The binder covers a surface of the target, a CopC domain-containing protein from Commensalibacter, that is made mostly of loops, with a few strand residues alongside. A phenylalanine and a tryptophan lie there among prolines and polar side chains.

Target sequence: MSKKQNKLIFMACCTVLLLSTGTANAIGLKFSNPQPHQKIKAGNQEIHLIYDHEFDPFRSRLLLINQSGQPDLIPATTALNHREVKTSYPLKAGQYILQWHVWNWKGEESTGEIPFEAVNP

Starting nanobody (VHH) sequence: ELQLVESGGGLVQAGGSLTVSCAASGRPIIDYLMGWSRQAPGKERELVAVIVRGTGTVYADTVKGRFTISRDNAKNTLYLQMNSLKPEDTAMYYCAAQIDEHTYSSYWGQGTQVTVSG

A model of the two together, with the target as the first chain:
């Protein structure tokens, strides 16, 4: 019950609402580049996500969803601490949702979305 | 092109030991992140052990001190030595490999069944 109220607070911070009973074991995002609702320059840009817990490095997905709703699966490097995902991506100008999926070692999924915009300099 | 084939599973008594193997072909495994996962009936697949390039190993809390992951680069084979086995260790055991540059490029084997009876 208290987590529903916390979820409403987190909607302004880009955290995707998780509706399952597994929310006590959910992996959360500590840092993102781009940040939610950030305007960044088009061109080659670093995407960098840092999580608050180790995730299963064999089970992760990073999707970039463009304005038309088309997802693009992004290859990304998992850091040796298994808490970070990083990649360089050639961004065209436009509006995007960066959608991430990670699993803890017990096989429980966590997801989130980061809306952002790439603009011509 | 990287292919992984697990073997060595079987039936073992509680308290016993068993080694499962993962033979790799198509590519040398020396540069890969590798690991073992397991899935019991009706449960989620869980990560059991990871070995990084070099000597780094990490284990799930439920197997620390009982299980040992290792690899033999000359044989292109990953191992999981399981000691002090418990009925809770009963599962299909899967080998996994990932090229560190791609989060969607994990390779999985078909699995080998380990059954621990009391």
């Amino acid at each position: 019950m208290s987590k529903k109220q916390n979820k409403l607070i987190f909607m302004a911070c880009c955290t995707v609402l998780l509706l399952s009973t597994g929310t006590a074991n959910a992996i959360g995002l500590k840092f993102s580049n781009p940040q939610p609702h950030q305007k960044i320059k088009a061109g080659n840009q670093e995407i960098h996500l840092i999580y608050d817990h180790e995730f299963d490095p064999f089970r992760s997905r990073l999707l970039l969803i463009n304005q038309s709703g088309q997802p693009d699966l992004i290859p990304a490097t998992t850091a040796l601490n298994h808490r970070e995902v990083k990649t360089s991506y050639p961004l065209k100008a436009g509006q995007y949702i960066l959608q991430w999926h990670v699993w803890n070692w017990k096989g429980e999924e966590s997801t989130g979305e980061i809306p952002f915009e790439a603009v011509n300099p | 092109e990287l292919q992984l084939v697990e073997s060595g599973g079987g039936l073992v008594q509680a308290g016993g030991s068993l080694t499962v193997s993962c033979a790799a072909s198509g590519r040398p495994i020396i540069d890969y992140l590798m690991g073992w996962s397991r899935q019991a009936p009706g449960k989620e697949r869980e990560l059991v052990a990871v070995i990084v390039r070099g000597t780094g190993t990490v284990y799930a809390d439920t197997v620390k001190g009982r299980f040992t992951i290792s690899r033999d680069n000359a044989k292109n084979t990953l191992y999981l030595q399981m000691n002090s086995l418990k009925p809770e260790d009963t599962a299909m055991y899967y080998c996994a490999a990932q090229i560190d540059e791609h989060t969607y490029s994990s390779y999985w084997g078909q699995g080998t069944q380990v059954t621990v009876s009391g």

All structures here are computed, so every effect on binding is a prediction, not a measurement. Numbering is sequential along each chain and follows no antibody scheme.

At the start, binder L33, L47, A96, Q98, S106 and W108 surround target F58, while binder L47, V50, V58 and A60 meet target W105. CDR3 also runs along target residues L73 to A76. Each candidate is made from, and compared with, the working design, meaning the best one so far.

## Candidate 1: A97W/Q98V

In CDR3, A97 only grazes target F58, while Q98 rests against it and hydrogen-bonds to the target's P57 backbone. Predicted affinity is lower with the pair. V98 keeps the F58 contact but loses the hydrogen bond, and W97 still hardly reaches the target. The lost bond or the added bulk may outweigh a new contact between binder Y104 and target A76.

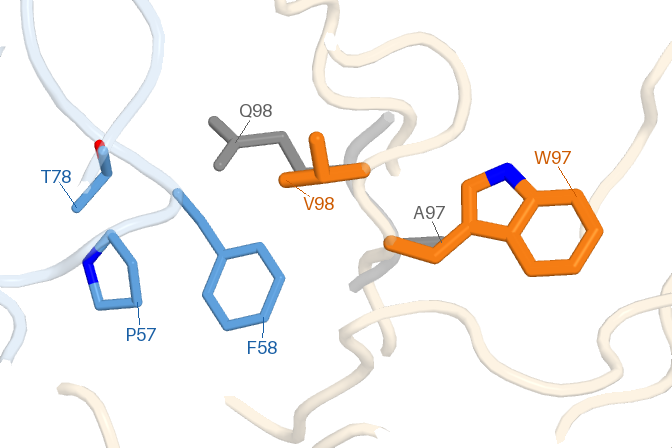
A97W/Q98V beside target P57, F58 and T78, with old side chains gray, new ones orange and target residues blue. These views use one predicted model apiece and draw its polar contacts as dashes; the text goes by what most predictions agree on, which may be fewer bonds.

## Candidate 2: G35N/Y104R

G35 in CDR1 has only marginal contact with target F58, and Y104 in CDR3 lies across target L73, I74 and P75. This candidate ranks far lower, and the model cannot place it reliably. Crowding at binder position 35, or a charge against a nonpolar patch, could be responsible.

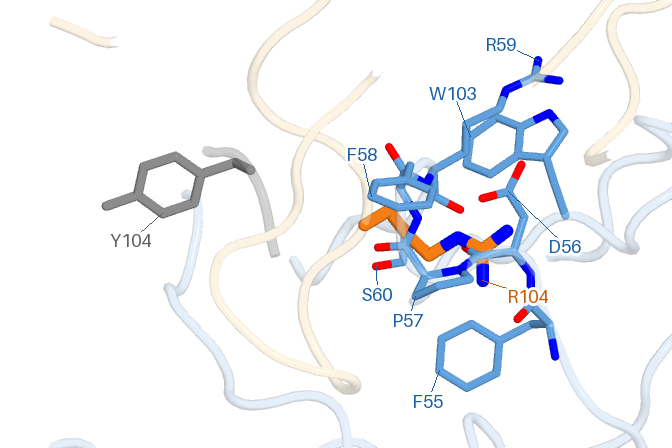
Y104R laid onto the earlier design's pose, with target F55 through S60 and W103.

## Candidate 3: Y59M/S106V

Y59 in CDR2 brushes target W105. S106 in CDR3 sits against target F58 and hydrogen-bonds to its backbone. The candidate scores about level with the working design. M59 remains peripheral, and V106 keeps the packing without the bond, suggesting that this bond is dispensable.

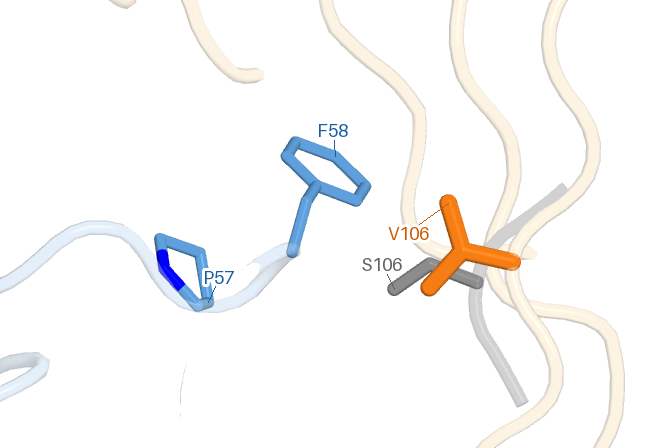
S106V next to target P57 and F58.

## Candidate 4: D100I/S106T

Both mutations fall in CDR3, where D100 skims target T77 and T78 and S106 bonds to target F58. Predicted affinity hardly moves. T106 preserves the serine's interactions, while I100 makes only glancing contact with target T77, T78 and L80, probably burying too little surface to matter.

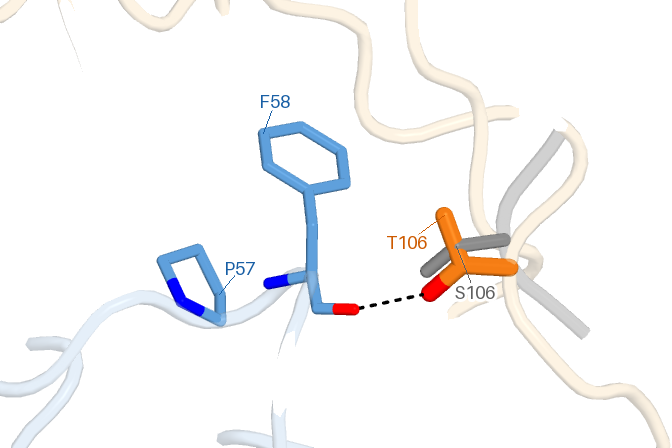
S106T with target P57 and F58.

## Candidate 5: L33I/E101W

L33 in CDR1 leans on target P57 and F58, and E101 in CDR3 lies at the fringe of target A76 and T77. The ranking is essentially unchanged. W101 rests on T77 and forms a backbone hydrogen bond with A76, and binder V52 now meets target L80. I33 loses the P57 contact, so gains and losses may cancel.

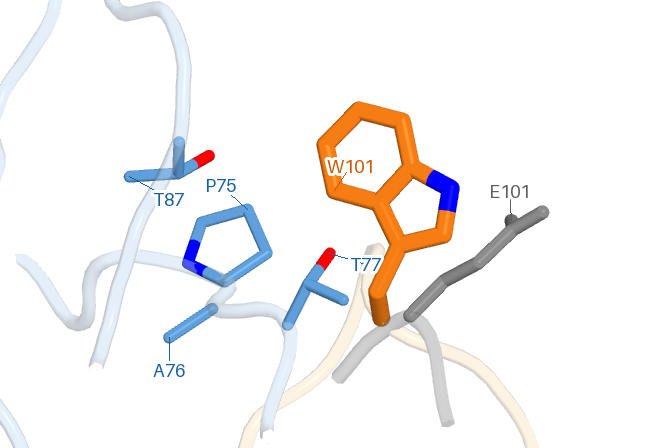
E101W among target P75, A76, T77 and T87.

## Candidate 6: V50I/E101M

V50 in CDR2 contacts target W105, whereas binder E101 is only loosely engaged. Together the mutations are expected neither to help nor to hurt. I50 additionally reaches target F58 and H82, and the M101 backbone bonds to that of target T78. The contacts do not explain why these additions bring no benefit.

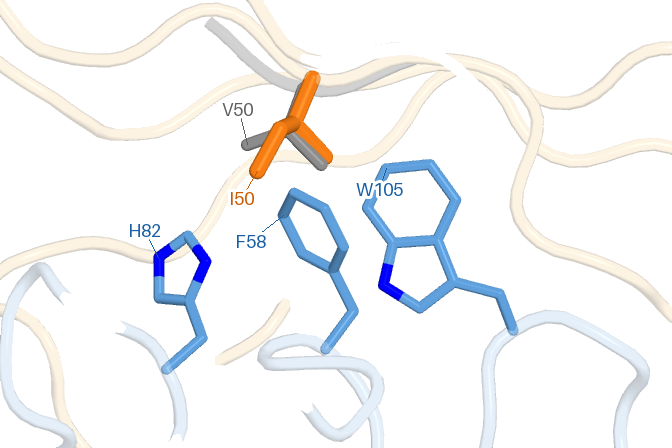
V50I with target F58, H82 and W105.

## Candidate 7: V50E/E101K

Here V50, next to target W105, becomes acidic, and E101, near target A76 and T77, reverses its charge. The result is expected to be a much weaker binder, with no dependable model of the complex. Burying a carboxylate beside aromatic rings is a plausible cause, though the lysine may contribute.

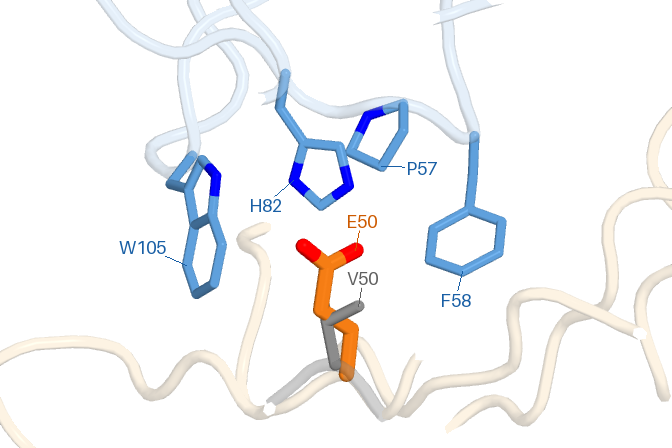
V50E superimposed on the earlier design's pose, with target P57, F58, H82 and W105.

## Candidate 8: L33N/T103M

L33 touches target P57 and F58, while T103 in CDR3 lies against target A76, their backbones hydrogen-bonded. Predicted affinity stays about the same. M103 retains those interactions and extends to target S60, R61 and V85. Nearby, binder E101 gains a backbone bond with target T78 and contact with L80, and binder H102 meets target T77. N33 largely withdraws from the target, which may offset the closer fit of CDR3.

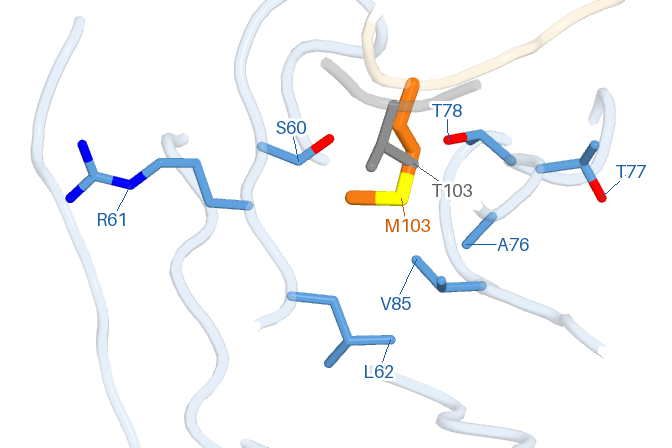
T103M amid target S60, R61, L62, A76, T77, T78 and V85.

## Candidate 9: G35H/T103S

These mutations enlarge G35, just within reach of target F58, and trim T103, which lies on target A76. The candidate scores far below the working design, and its placement is too uncertain to read contacts from. Both candidates that replace G35 fare badly, hinting that there is little room there, although neither changes it alone.

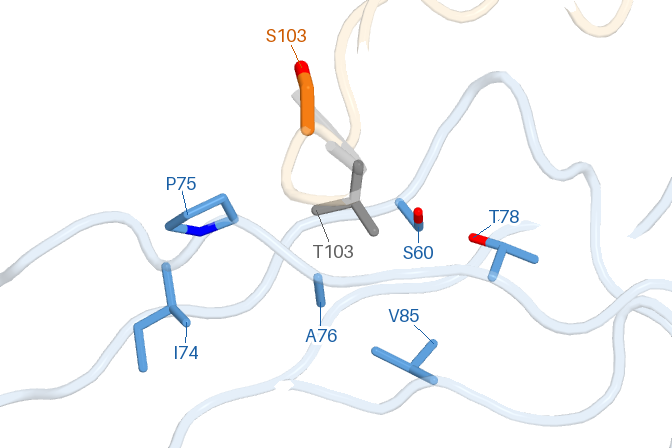
T103S overlaid on the earlier design's pose, with target S60, I74, P75, A76, T78 and V85.

## Candidate 10: V58K/E101S

Binder V58 in CDR2 rests on target W105, and E101 only skirts target A76 and T77. This candidate is expected to be a stronger binder and becomes the working design, carrying both mutations forward.

K58 stays against W105 and adds a salt bridge with target E54. Lysine suits such a spot, since its hydrocarbon stem can cover a ring while its charged tip reaches an acid. S101 makes a backbone hydrogen bond with target T78. That bond appears without benefit in candidates 6 and 8, so the salt bridge is the likelier explanation, though the two mutations are not tested apart.

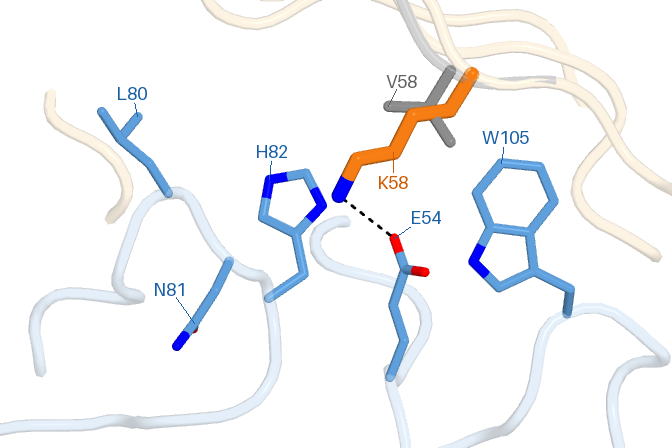
V58K with target E54, L80, N81, H82 and W105.

## Candidate 11: Y104G/S106A

Y104 covers target L73, I74 and P75, and S106 hydrogen-bonds to the target's F58 backbone. With both side chains cut back, the candidate ranks alongside the working design. A106 still touches F58, G104 forms a backbone bond with target S60, and binder T103 bonds to the backbone of target I74. These bonds may compensate for the missing ring.

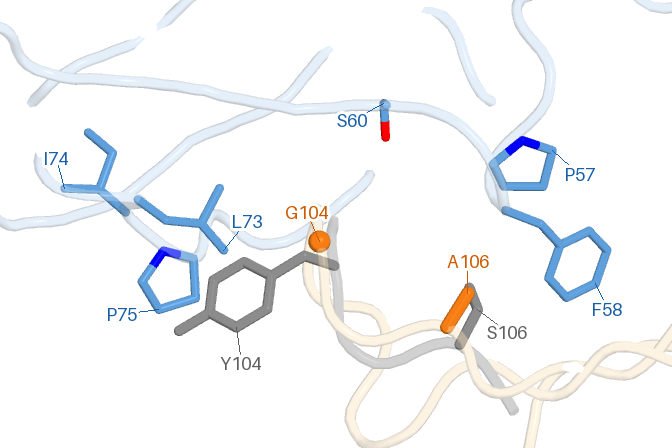
Y104G/S106A with target P57, F58, S60, L73, I74 and P75.

## Candidate 12: T103L/Y104G

In the working design, T103 contacts target S60 and A76 and hydrogen-bonds to the latter, while Y104 spans target L73 to P75. Predicted affinity is higher, and both mutations join the working design.

L103 keeps the backbone bond with A76 and nestles among target P57, S60, R61 and V85. G104 makes little contact, but binder H102 gains packing against target P75 and T77 and a hydrogen bond to T77. Y104G brings no gain in candidate 11, which points toward leucine filling a partly nonpolar hollow, perhaps with glycine letting the loop settle. Methionine reaches similar residues in candidate 8 without a net gain, but there it comes with L33N and retains Y104.

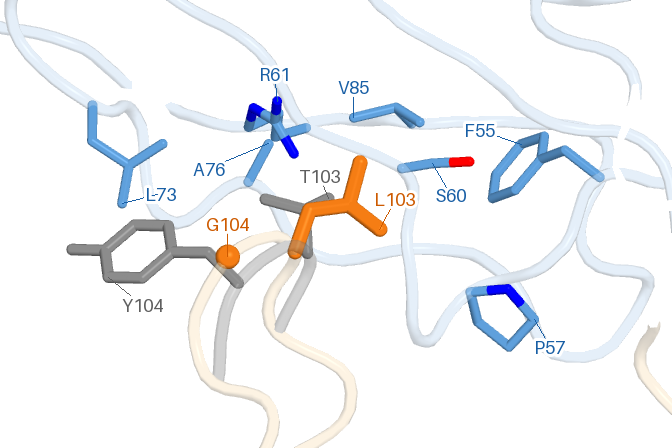
T103L/Y104G with target F55, P57, S60, R61, L73, A76 and V85.

## Candidate 13: L33D/L103D

L33 now contacts target P57, F58 and H82, and L103 sits among target P57, S60, R61 and V85. Replacing both with aspartate is expected to hurt. D33 trades its packing for a hydrogen bond to H82, and D103 merely grazes target P75. Binder S101 and H102 also lose their holds on target T78 and T77. Short, charged side chains probably cannot replace the nonpolar surface that the leucines bury.

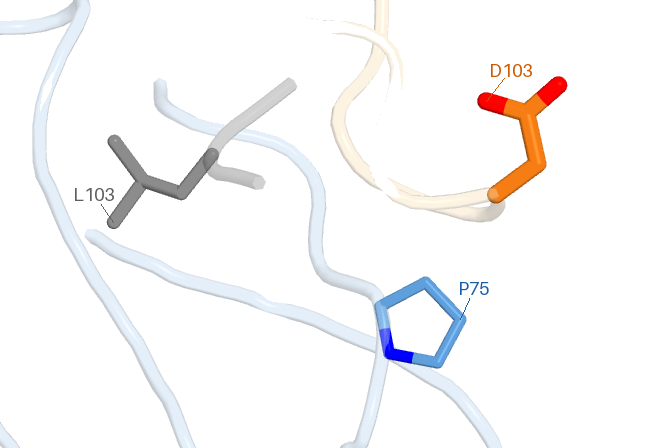
L103D near target P75, with the old binder laid onto the new pose.

## Candidate 14: H102K/S106A

H102 in CDR3 touches target P75 and T77 and hydrogen-bonds to T77, while S106 bonds to target F58. There is no clear change in predicted affinity. K102 keeps only P75, A106 keeps its F58 packing, and binder Q98 gains packing against target P57. Neither lost hydrogen bond appears essential.

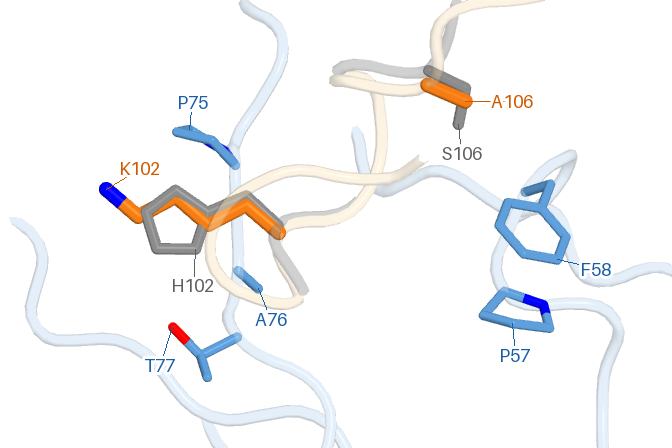
H102K/S106A with target P57, F58, P75, A76 and T77.

## Candidate 15: T55G/S106A

T55 in CDR2 has no consistent contact with the target, and S106 sits at target F58. This pair scores about the same as the working design. G55 is likewise unengaged, and A106 stays against F58. Binder G104 gains a backbone bond with target S60 as binder H102 releases target T77, possibly an even exchange.

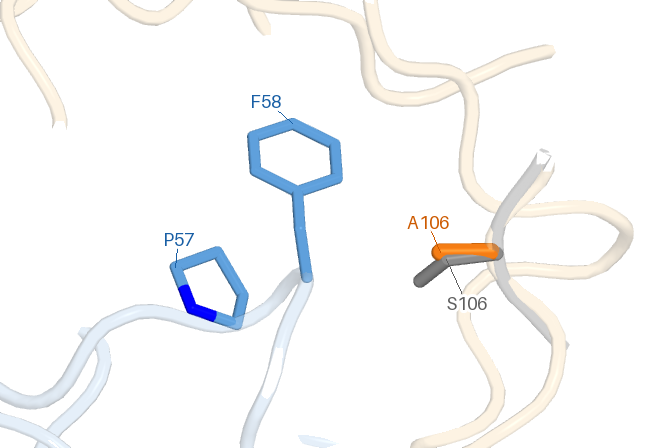
S106A beside target P57 and F58.

## Candidate 16: Q98I/S106A

Q98 and S106 both lie against target F58 and hydrogen-bond to the target backbone, at P57 and F58 respectively. The candidate ranks about even with the working design, which is retained. Both bonds disappear, but I98 contacts P57 and F58, and A106 still meets F58. Binder L103 exchanges target R61 for F55, binder G104 bonds to target S60, and binder H102 leaves target P75. Nonpolar contact seems able to stand in for the polar bonds here.

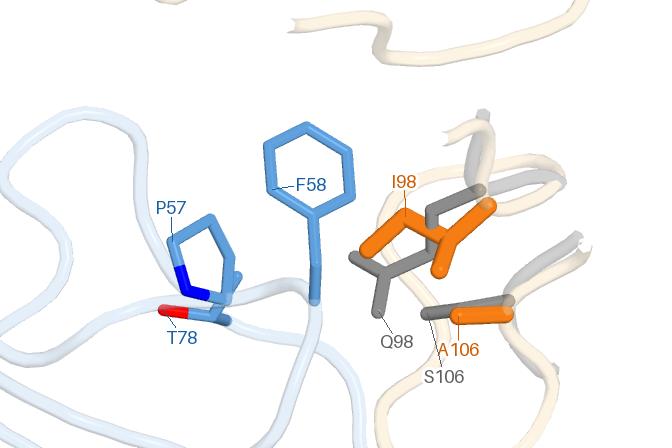
Q98I/S106A with target P57, F58 and T78.

## What the target wants from a binder

The best design overall is candidate 12, which carries V58K/E101S/T103L/Y104G. It ranks far higher than the starting nanobody, and its interface is modelled with confidence.

Final sequence: ELQLVESGGGLVQAGGSLTVSCAASGRPIIDYLMGWSRQAPGKERELVAVIVRGTGTKYADTVKGRFTISRDNAKNTLYLQMNSLKPEDTAMYYCAAQIDSHLGSSYWGQGTQVTVSG

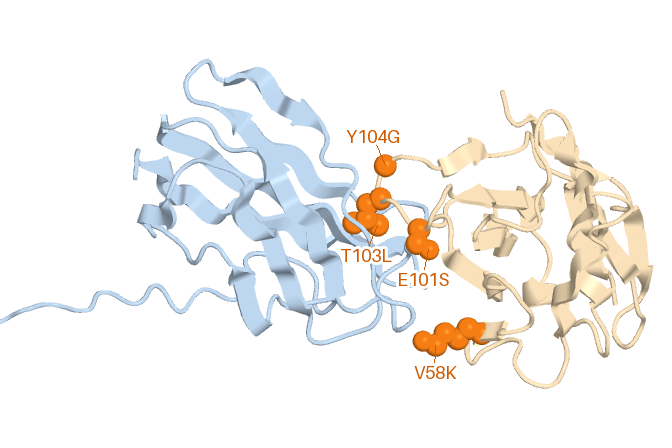
The whole final complex, with the target pale blue, the binder pale orange and the side chains that differ from the start as orange spheres.

The predictions favor a largely nonpolar cradle for target F58 and W105, built from binder L33, L47, V50, A60, A96 and W108. The framework adds backbone hydrogen bonds from binder R45 to target R59 and from binder L47 to target W105, although no candidate varies those positions.

Around this core they favor two pairs of binder residues. One is K58, which reaches target E54, together with S101. The other is L103, in the hollow by target P57 and V85, together with G104. CDR3 also pairs its backbone with target A76 and T78. Binder positions 100, 101, 102 and 106 tolerate other side chains, and extra contacts alone do not assure higher predicted affinity.

The changes to avoid appear to be acids at the nonpolar binder positions 33, 50 and 103, larger residues in place of G35, and the A97W/Q98V combination. Each of these cautions rests on paired mutations.